Single and paired changes in an antibody Fv designed against LSm5

The target was the probable U6 snRNA-associated Sm-like protein LSm5: MSEVENSNTVDLQSQLLPLELIEKCIGSRIWIAMKNDKEFVGTLLGFDAYVNIFLKDVTEYEYTPEGLKTVKLDNILLNGNHVCLLVPGGEGPKVKA

The starting Fv, numbered sequentially along each chain, was: VH: QVQLQESGPGLVKPSETLSLTCTVSGFSITDYDDHWVRQAPGKGLEWLGVIRSNGSTYYNTPFTSRLTISVDTSKNQFSLKLSSVTAADTAVYYCAREAIMVIDHWGQGTLVTVSS VL: EIVLTQSPDFQSVTPKEKVTITCRASQSVVLNLHWYQQKPDQSPKLLIKHASISESGIPSRFSGSGSGTDFTLTINSLEAEDAATYYCQQLRRLPVTFGQGTKLEIK

Predicted starting complex, target first:
Amino acid sequence: MSEVENSNTVDLQSQLLPLELIEKCIGSRIWIAMKNDKEFVGTLLGFDAYVNIFLKDVTEYEYTPEGLKTVKLDNILLNGNHVCLLVPGGEGPKVKA
Amino acid sequence: QVQLQESGPGLVKPSETLSLTCTVSGFSITDYDDHWVRQAPGKGLEWLGVIRSNGSTYYNTPFTSRLTISVDTSKNQFSLKLSSVTAADTAVYYCAREAIMVIDHWGQGTLVTVSS
Amino acid sequence: EIVLTQSPDFQSVTPKEKVTITCRASQSVVLNLHWYQQKPDQSPKLLIKHASISESGIPSRFSGSGSGTDFTLTINSLEAEDAATYYCQQLRRLPVTFGQGTKLEIK
Repeated sequence: MSEVENSNTVDLQSQLLPLELIEKCIGSRIWIAMKNDKEFVGTLLGFDAYVNIFLKDVTEYEYTPEGLKTVKLDNILLNGNHVCLLVPGGEGPKVKA
Repeated sequence: QVQLQESGPGLVKPSETLSLTCTVSGFSITDYDDHWVRQAPGKGLEWLGVIRSNGSTYYNTPFTSRLTISVDTSKNQFSLKLSSVTAADTAVYYCAREAIMVIDHWGQGTLVTVSS
Repeated sequence: EIVLTQSPDFQSVTPKEKVTITCRASQSVVLNLHWYQQKPDQSPKLLIKHASISESGIPSRFSGSGSGTDFTLTINSLEAEDAATYYCQQLRRLPVTFGQGTKLEIK
């Protein structure tokens, strides 16, 4: 009964479930890109079904005409409506020295 | 401003059903997970269950056969029914809101006494 | 089920002294450990969320630390109004669980 099935879409779909992937990142660093050209790297504390995200020890990156600007923040709540991309374990955009 | 308020009968007879309603303001119950917690006189906090923003429920194990949590979105209310009560169910009952994996607001609590 | 065990159960303390309350979880809650204050005849009030983050309006004398299974609530200079029962709570895994409580009284 344990023959290989051609339809493993359930396994592929479980690997693509974004909320399960985010849940595994609780306590870890995550890189988040927002629709307003701001990006954040922080320790993921929690999230909800709408992908509202609470981070601590945050670095904010803002693209400006003068280059990439960085700001340190203690904690931040990000609105899920404005989230474009989440990168588990991401270190953020590279800043040229 | 976020507010939660419990209401319902303060006295319930043994073997009957305890029924409470939580009326909320300052947020929509469809946007947050909402909890019931109780505290027997002189005792600690005991979690009863949650109704999630999508309408699904999870009940603490001792209560799975007796507890129903439901929502009325048109009234911005959620409710508790606990069947077959005994004196051990005498407690202050709290409703509470969960935001981003933390319970951040509580109602004032209402004492329910189970007595014949 | 994750059991939270607080220590001590009770402490009588002098104003202006430092108070430390611990919470130990039976399995890791990572950073999902929250602290509540409950005064007599009142509902619980959130003090510290996610181990170390103060809720808005909470006096700076309250702080939290820890991760995994071992957590601490610290009151750095006790005030008379801090006499209350303190609870830790986790919401990393259902069912939600609370510590048994720590009652602080003023000498």

Every structure and effect on binding described here was computed rather than measured, and is presumably a reasonable guess.

The first step, light-chain I53R, gave a poorer predicted binder. In CDR-L2, Ile53 had rested against the target's Phe54 and Asn75, whereas the arginine variant could not be placed reliably. A long, charged side chain probably suited the aromatic ring less well than a compact hydrocarbon did. The starting design remained the current lead.

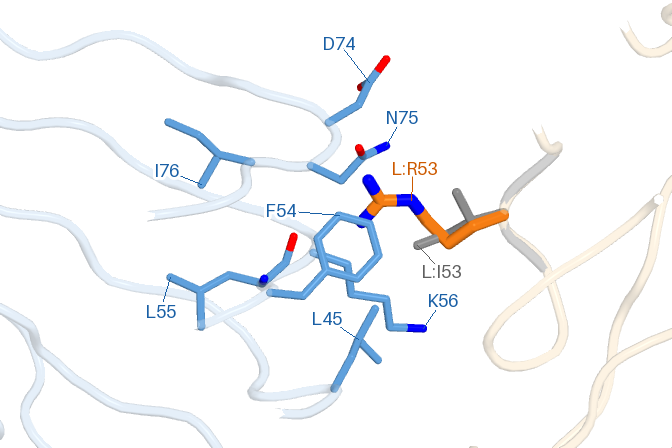
Light-chain I53R is laid onto the earlier pose near target Phe54 and Asn75, with the old side chain gray, the new one orange and target residues blue. In every panel, a dashed line is a polar contact in that particular model; some don't hold up in repeat predictions, and the text doesn't count them.

Heavy-chain T30N and light-chain S52Q together made a poorer predicted binder and were dropped. Thr30 in CDR-H1 had formed a backbone hydrogen bond with target Tyr50, and Ser52 in CDR-L2 had just grazed target Lys56. Both replacements were larger polar residues, but the variant's pose was uncertain and neither could be blamed alone.

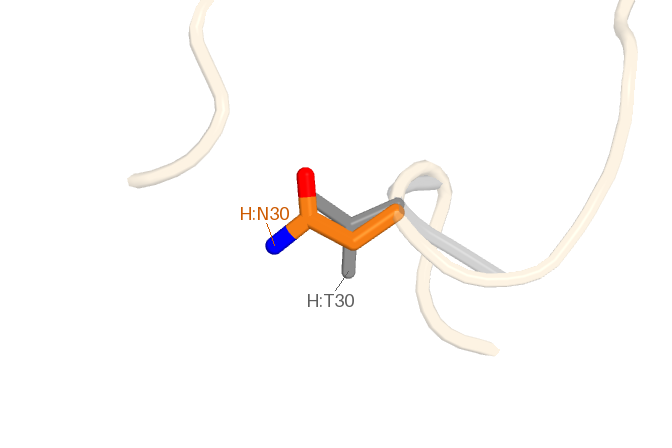
Heavy-chain T30N is laid onto the earlier pose, with no target residue close enough to draw.

With light-chain R93H, the Fv was a poorer predicted binder, so Arg93 stayed. This CDR-L3 arginine had made no consistent contact with the target, and the histidine variant had no dependable pose. The contacts did not explain the loss.

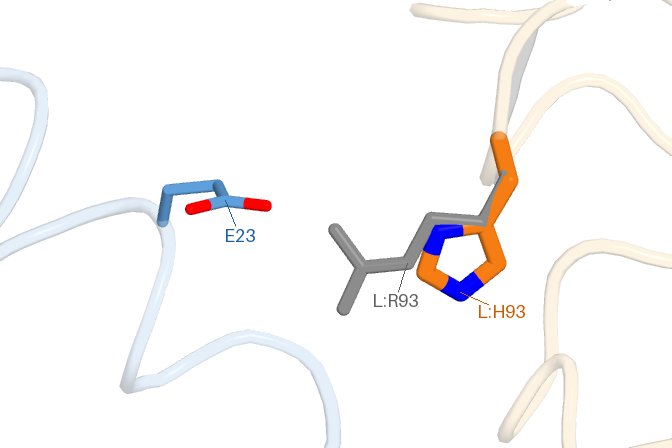
Light-chain R93H is overlaid on the earlier pose beside target Glu23.

The next step paired heavy-chain T30V with light-chain V30L and produced a poorer predicted binder, which was set aside. Heavy-chain Thr30 had hydrogen-bonded to target Tyr50, while light-chain Val30 in CDR-L1 had lightly brushed target Ile26 and Gly27. The variant's placement was unclear. Either the lost hydroxyl or the longer leucine could have been responsible.

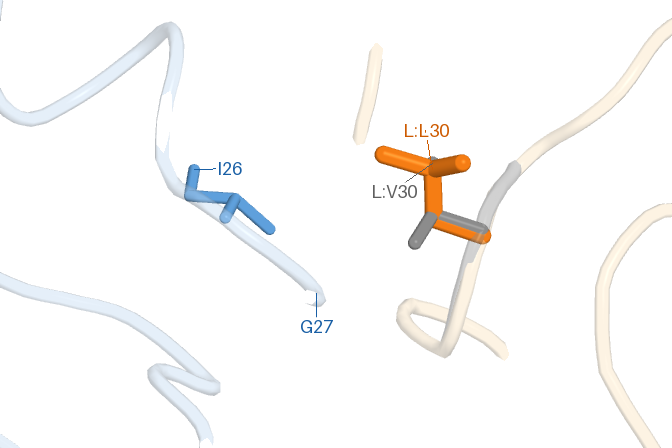
Light-chain V30L is overlaid on the earlier pose beside target Ile26 and Gly27.

Light-chain L31D yielded a poorer predicted binder and was not kept. Leu31 in CDR-L1 had lain against Leu45 on a target strand, and no trustworthy pose emerged with aspartate. A carboxylate is costly to strip of water and gets little in return from a leucine, which probably made it a bad match here.

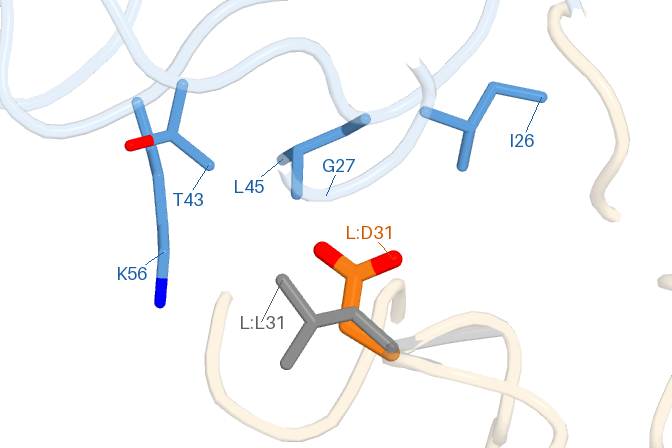
Light-chain L31D is shown on the earlier pose near target Ile26, Thr43 and Leu45.

Light-chain H50F gave a better predicted binder and became the current lead. His50 in CDR-L2 had sat against target Leu45 and Phe54, and phenylalanine kept those same partners. The gain therefore seemed to come from the character of the contact: a wholly nonpolar ring can be buried against hydrophobic residues without leaving histidine's nitrogens short of hydrogen bonds.

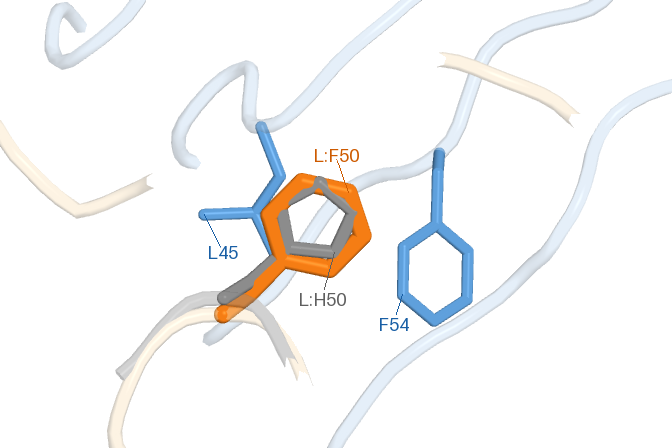
Light-chain H50F is shown with target Leu45 and Phe54.

After light-chain R93N, predicted binding was about the same, and the current lead kept its arginine. Neither residue engaged the target consistently. The positive charge at this CDR-L3 position thus appeared dispensable in this design, so its removal was a doubtful explanation for the earlier histidine result.

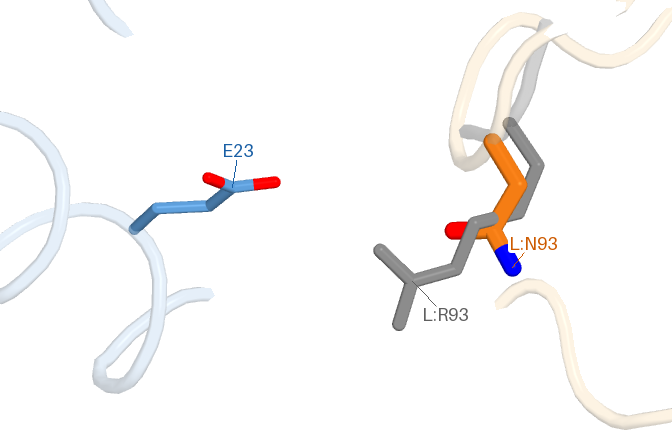
Light-chain R93N is shown with target Glu23.

Heavy-chain D34W made the Fv a better predicted binder and was carried forward. Neither aspartate nor tryptophan at this CDR-H1 position held a lasting contact with the target, so direct contacts did not account for the gain. The large ring may have supported the neighbouring antibody loops, though that was conjecture.

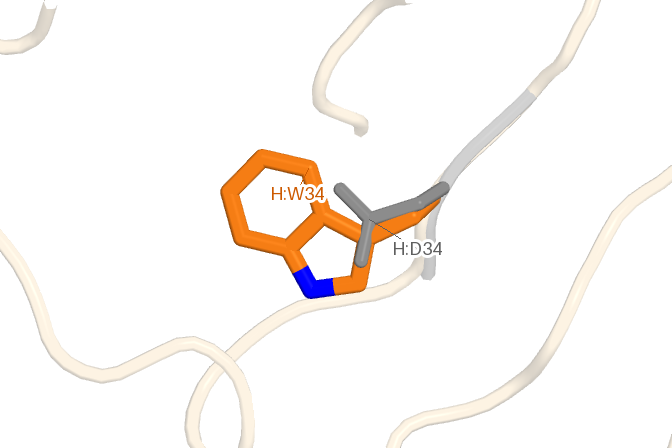
Heavy-chain D34W is shown, with no target residue near enough to appear.

Combining heavy-chain S53F with light-chain V30N produced a far poorer predicted binder, and both changes were discarded. In the current lead, Ser53 in CDR-H2 leaned on target Tyr50 and light-chain Val30 on target Ile26, but the variant could not be positioned with any certainty. Phenylalanine may have crowded the tyrosine, asparagine may have been too polar for the isoleucine, or both.

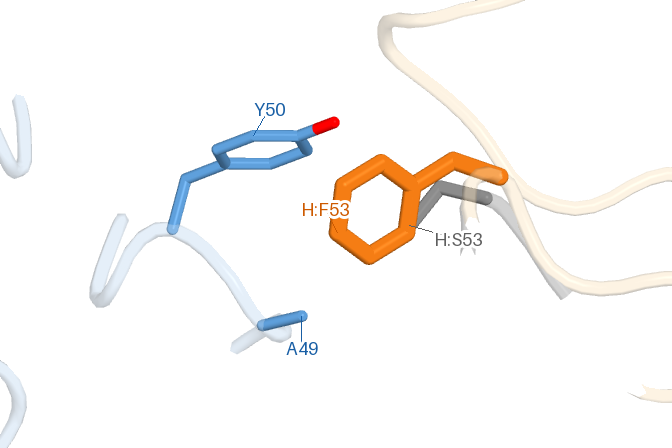
Heavy-chain S53F is laid onto the earlier pose beside target Ala49 and Tyr50.

Heavy-chain I100F resulted in a far poorer predicted binder and was rejected. Ile100 in CDR-H3 had nestled among target Gly46, Phe47, Asn52 and Leu77, all on strands. With phenylalanine the pose became unreliable, suggesting that this site could not readily take a large, rigid ring.

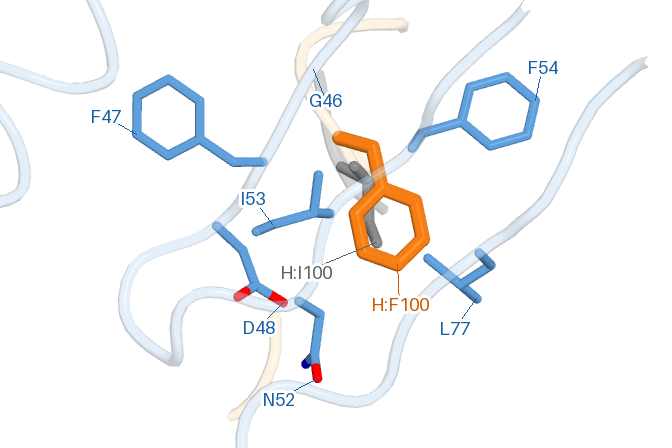
Heavy-chain I100F is shown among target Gly46, Phe47, Asn52 and Leu77.

The light-chain I53E variant was a far poorer predicted binder, leaving the current lead unchanged. Ile53 had been in contact with target Phe54, and glutamate left no convincing pose. Since arginine had also fared badly here, the likely need was for a nonpolar surface, which neither charged residue supplied.

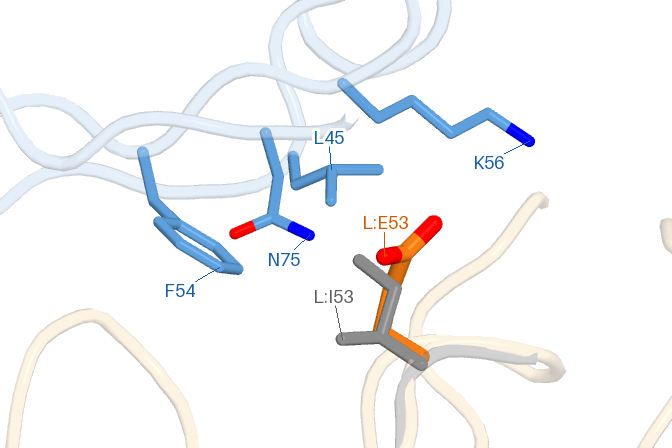
Light-chain I53E is overlaid on the earlier pose near target Phe54, Lys56 and Asn75.

Heavy-chain I100V led to a better predicted binder, which took over as the current lead. Valine preserved the isoleucine's contacts with target Phe47, Asn52 and Leu77, lost the one with Gly46 and picked up Asp48. It is just as branched and still nonpolar, but a carbon smaller, which may have let CDR-H3 settle more comfortably into a tight space.

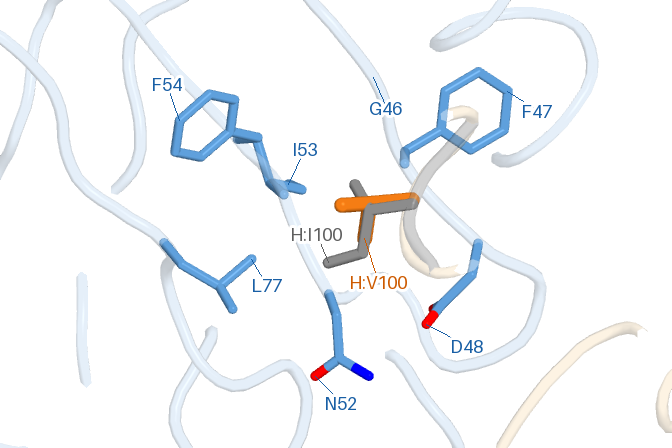
Heavy-chain I100V is shown among target Gly46, Phe47, Asp48, Asn52 and Leu77.

Heavy-chain S53G and V100T, made together, gave a far poorer predicted binder and were not retained. Ser53 had met target Tyr50, and Val100 had met target Phe47, Asp48, Asn52 and Leu77, while the variant's pose was too uncertain to read. Glycine removed a side chain and may have loosened CDR-H2. Threonine kept valine's shape but brought a hydroxyl to a partly hydrophobic site. This step could not separate the two effects.

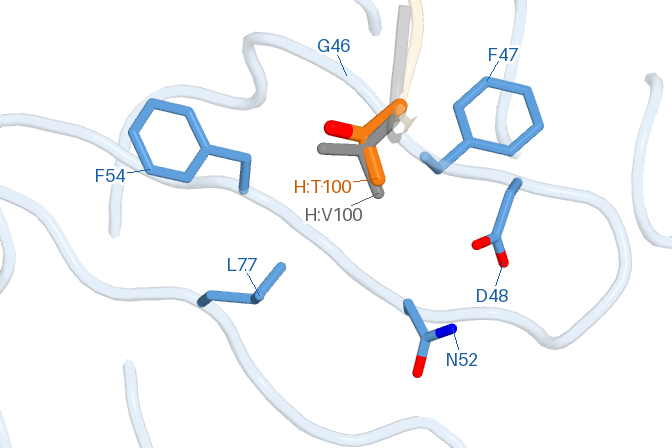
Heavy-chain V100T is shown among target Phe47, Asp48, Asn52 and Leu77.

Light-chain S52D and R92L, made together, gave a better predicted binder, and both entered the current lead. Ser52 had lacked a steady partner, whereas Asp52 formed a salt bridge with target Lys56. In CDR-L3, Leu92 gave up the arginine's salt bridge with target Glu23 but stayed against target Ile26, a natural match for leucine. Heavy-chain Val100 also came into contact with target Gly46. The new charge pair and the nonpolar packing could each have helped, but neither change was tested alone.

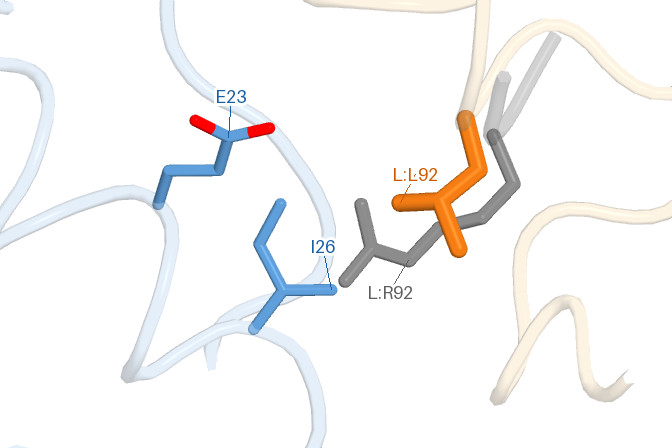
Light-chain R92L is shown with target Glu23 and Ile26.

Heavy-chain T30S made a comparable predicted binder, and threonine was retained. Both residues formed the backbone hydrogen bond with target Tyr50, so threonine's extra methyl group seemed to contribute little.

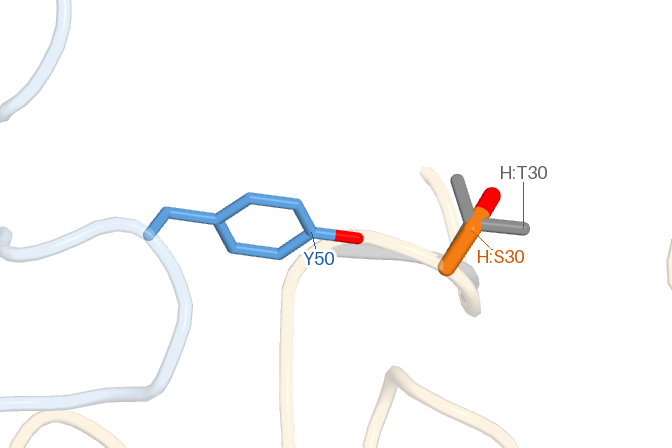
Heavy-chain T30S is shown with target Tyr50.

Pairing heavy-chain V100M with light-chain F50W yielded a far poorer predicted binder, so the current lead stood. Like valine, Met100 touched target Phe47, Phe54 and Leu77, but it left Gly46 and reached Asp48, Asn52 and Ile53. Trp50 kept target Leu45 and Phe54 and added Gly46. Elsewhere, heavy-chain Ser53 parted from target Tyr50, and light-chain Lys49 and Ile53 parted from target Phe54. One or both larger side chains probably gained local contacts at the expense of the wider fit.

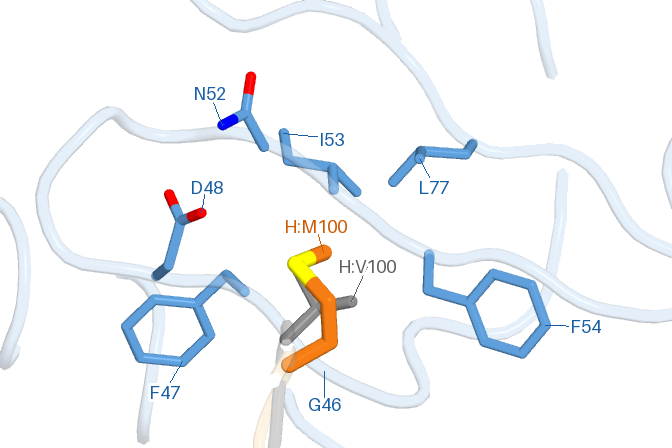
Heavy-chain V100M is shown among target Phe47, Asp48, Asn52, Ile53, Phe54 and Leu77.

The best design overall carried heavy-chain D34W and I100V with light-chain H50F, S52D and R92L. It was a far better predicted binder than the start, and its interface was modelled with confidence. In it, light-chain Arg93 formed a salt bridge with target Glu23, the former partner of light-chain Arg92.

Its sequence was: VH: QVQLQESGPGLVKPSETLSLTCTVSGFSITDYDWHWVRQAPGKGLEWLGVIRSNGSTYYNTPFTSRLTISVDTSKNQFSLKLSSVTAADTAVYYCAREAVMVIDHWGQGTLVTVSS VL: EIVLTQSPDFQSVTPKEKVTITCRASQSVVLNLHWYQQKPDQSPKLLIKFADISESGIPSRFSGSGSGTDFTLTINSLEAEDAATYYCQQLLRLPVTFGQGTKLEIK

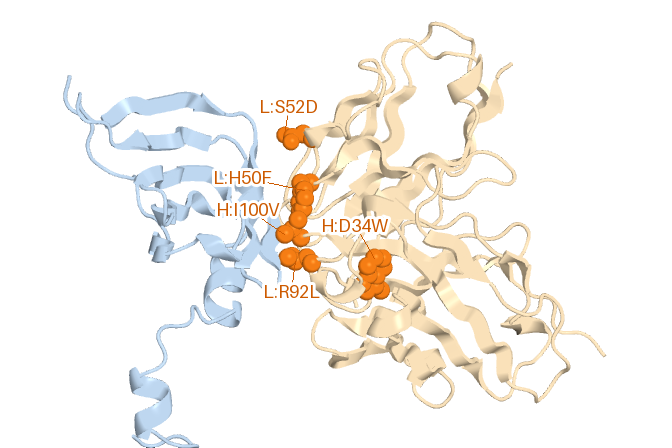
The whole final complex is shown with the target pale blue, the Fv pale orange and the side chains that differ from the start as orange spheres.

The predictions favored closely fitted nonpolar side chains over the target's strands. In the heavy chain, that meant a small, branched Val100 against target Gly46, Phe47, Phe54 and Leu77, beside Met101, which was never varied and met target Ile26, Gly46 and Phe47. In the light chain, it meant Leu31, Phe50 and Ile53 over the patch formed by target Leu45 and Phe54, joined by framework Lys49, with Val30 and Leu92 against target Ile26.

Around that core, the favored design used small polar residues at heavy-chain positions 30 and 53 for target Tyr50, and complementary charges at light-chain Asp52 and Arg93 for target Lys56 and Glu23, although the separate worth of each salt bridge was not established. Tryptophan was preferred to aspartate at heavy-chain position 34 despite having no steady target contact. The predictions argued against aspartate at light-chain position 31, either charge at light-chain position 53 and an aromatic ring at heavy-chain position 100. On the weaker evidence of paired changes, they also discouraged threonine or methionine at heavy-chain position 100, glycine or phenylalanine at heavy-chain position 53 and tryptophan at light-chain position 50.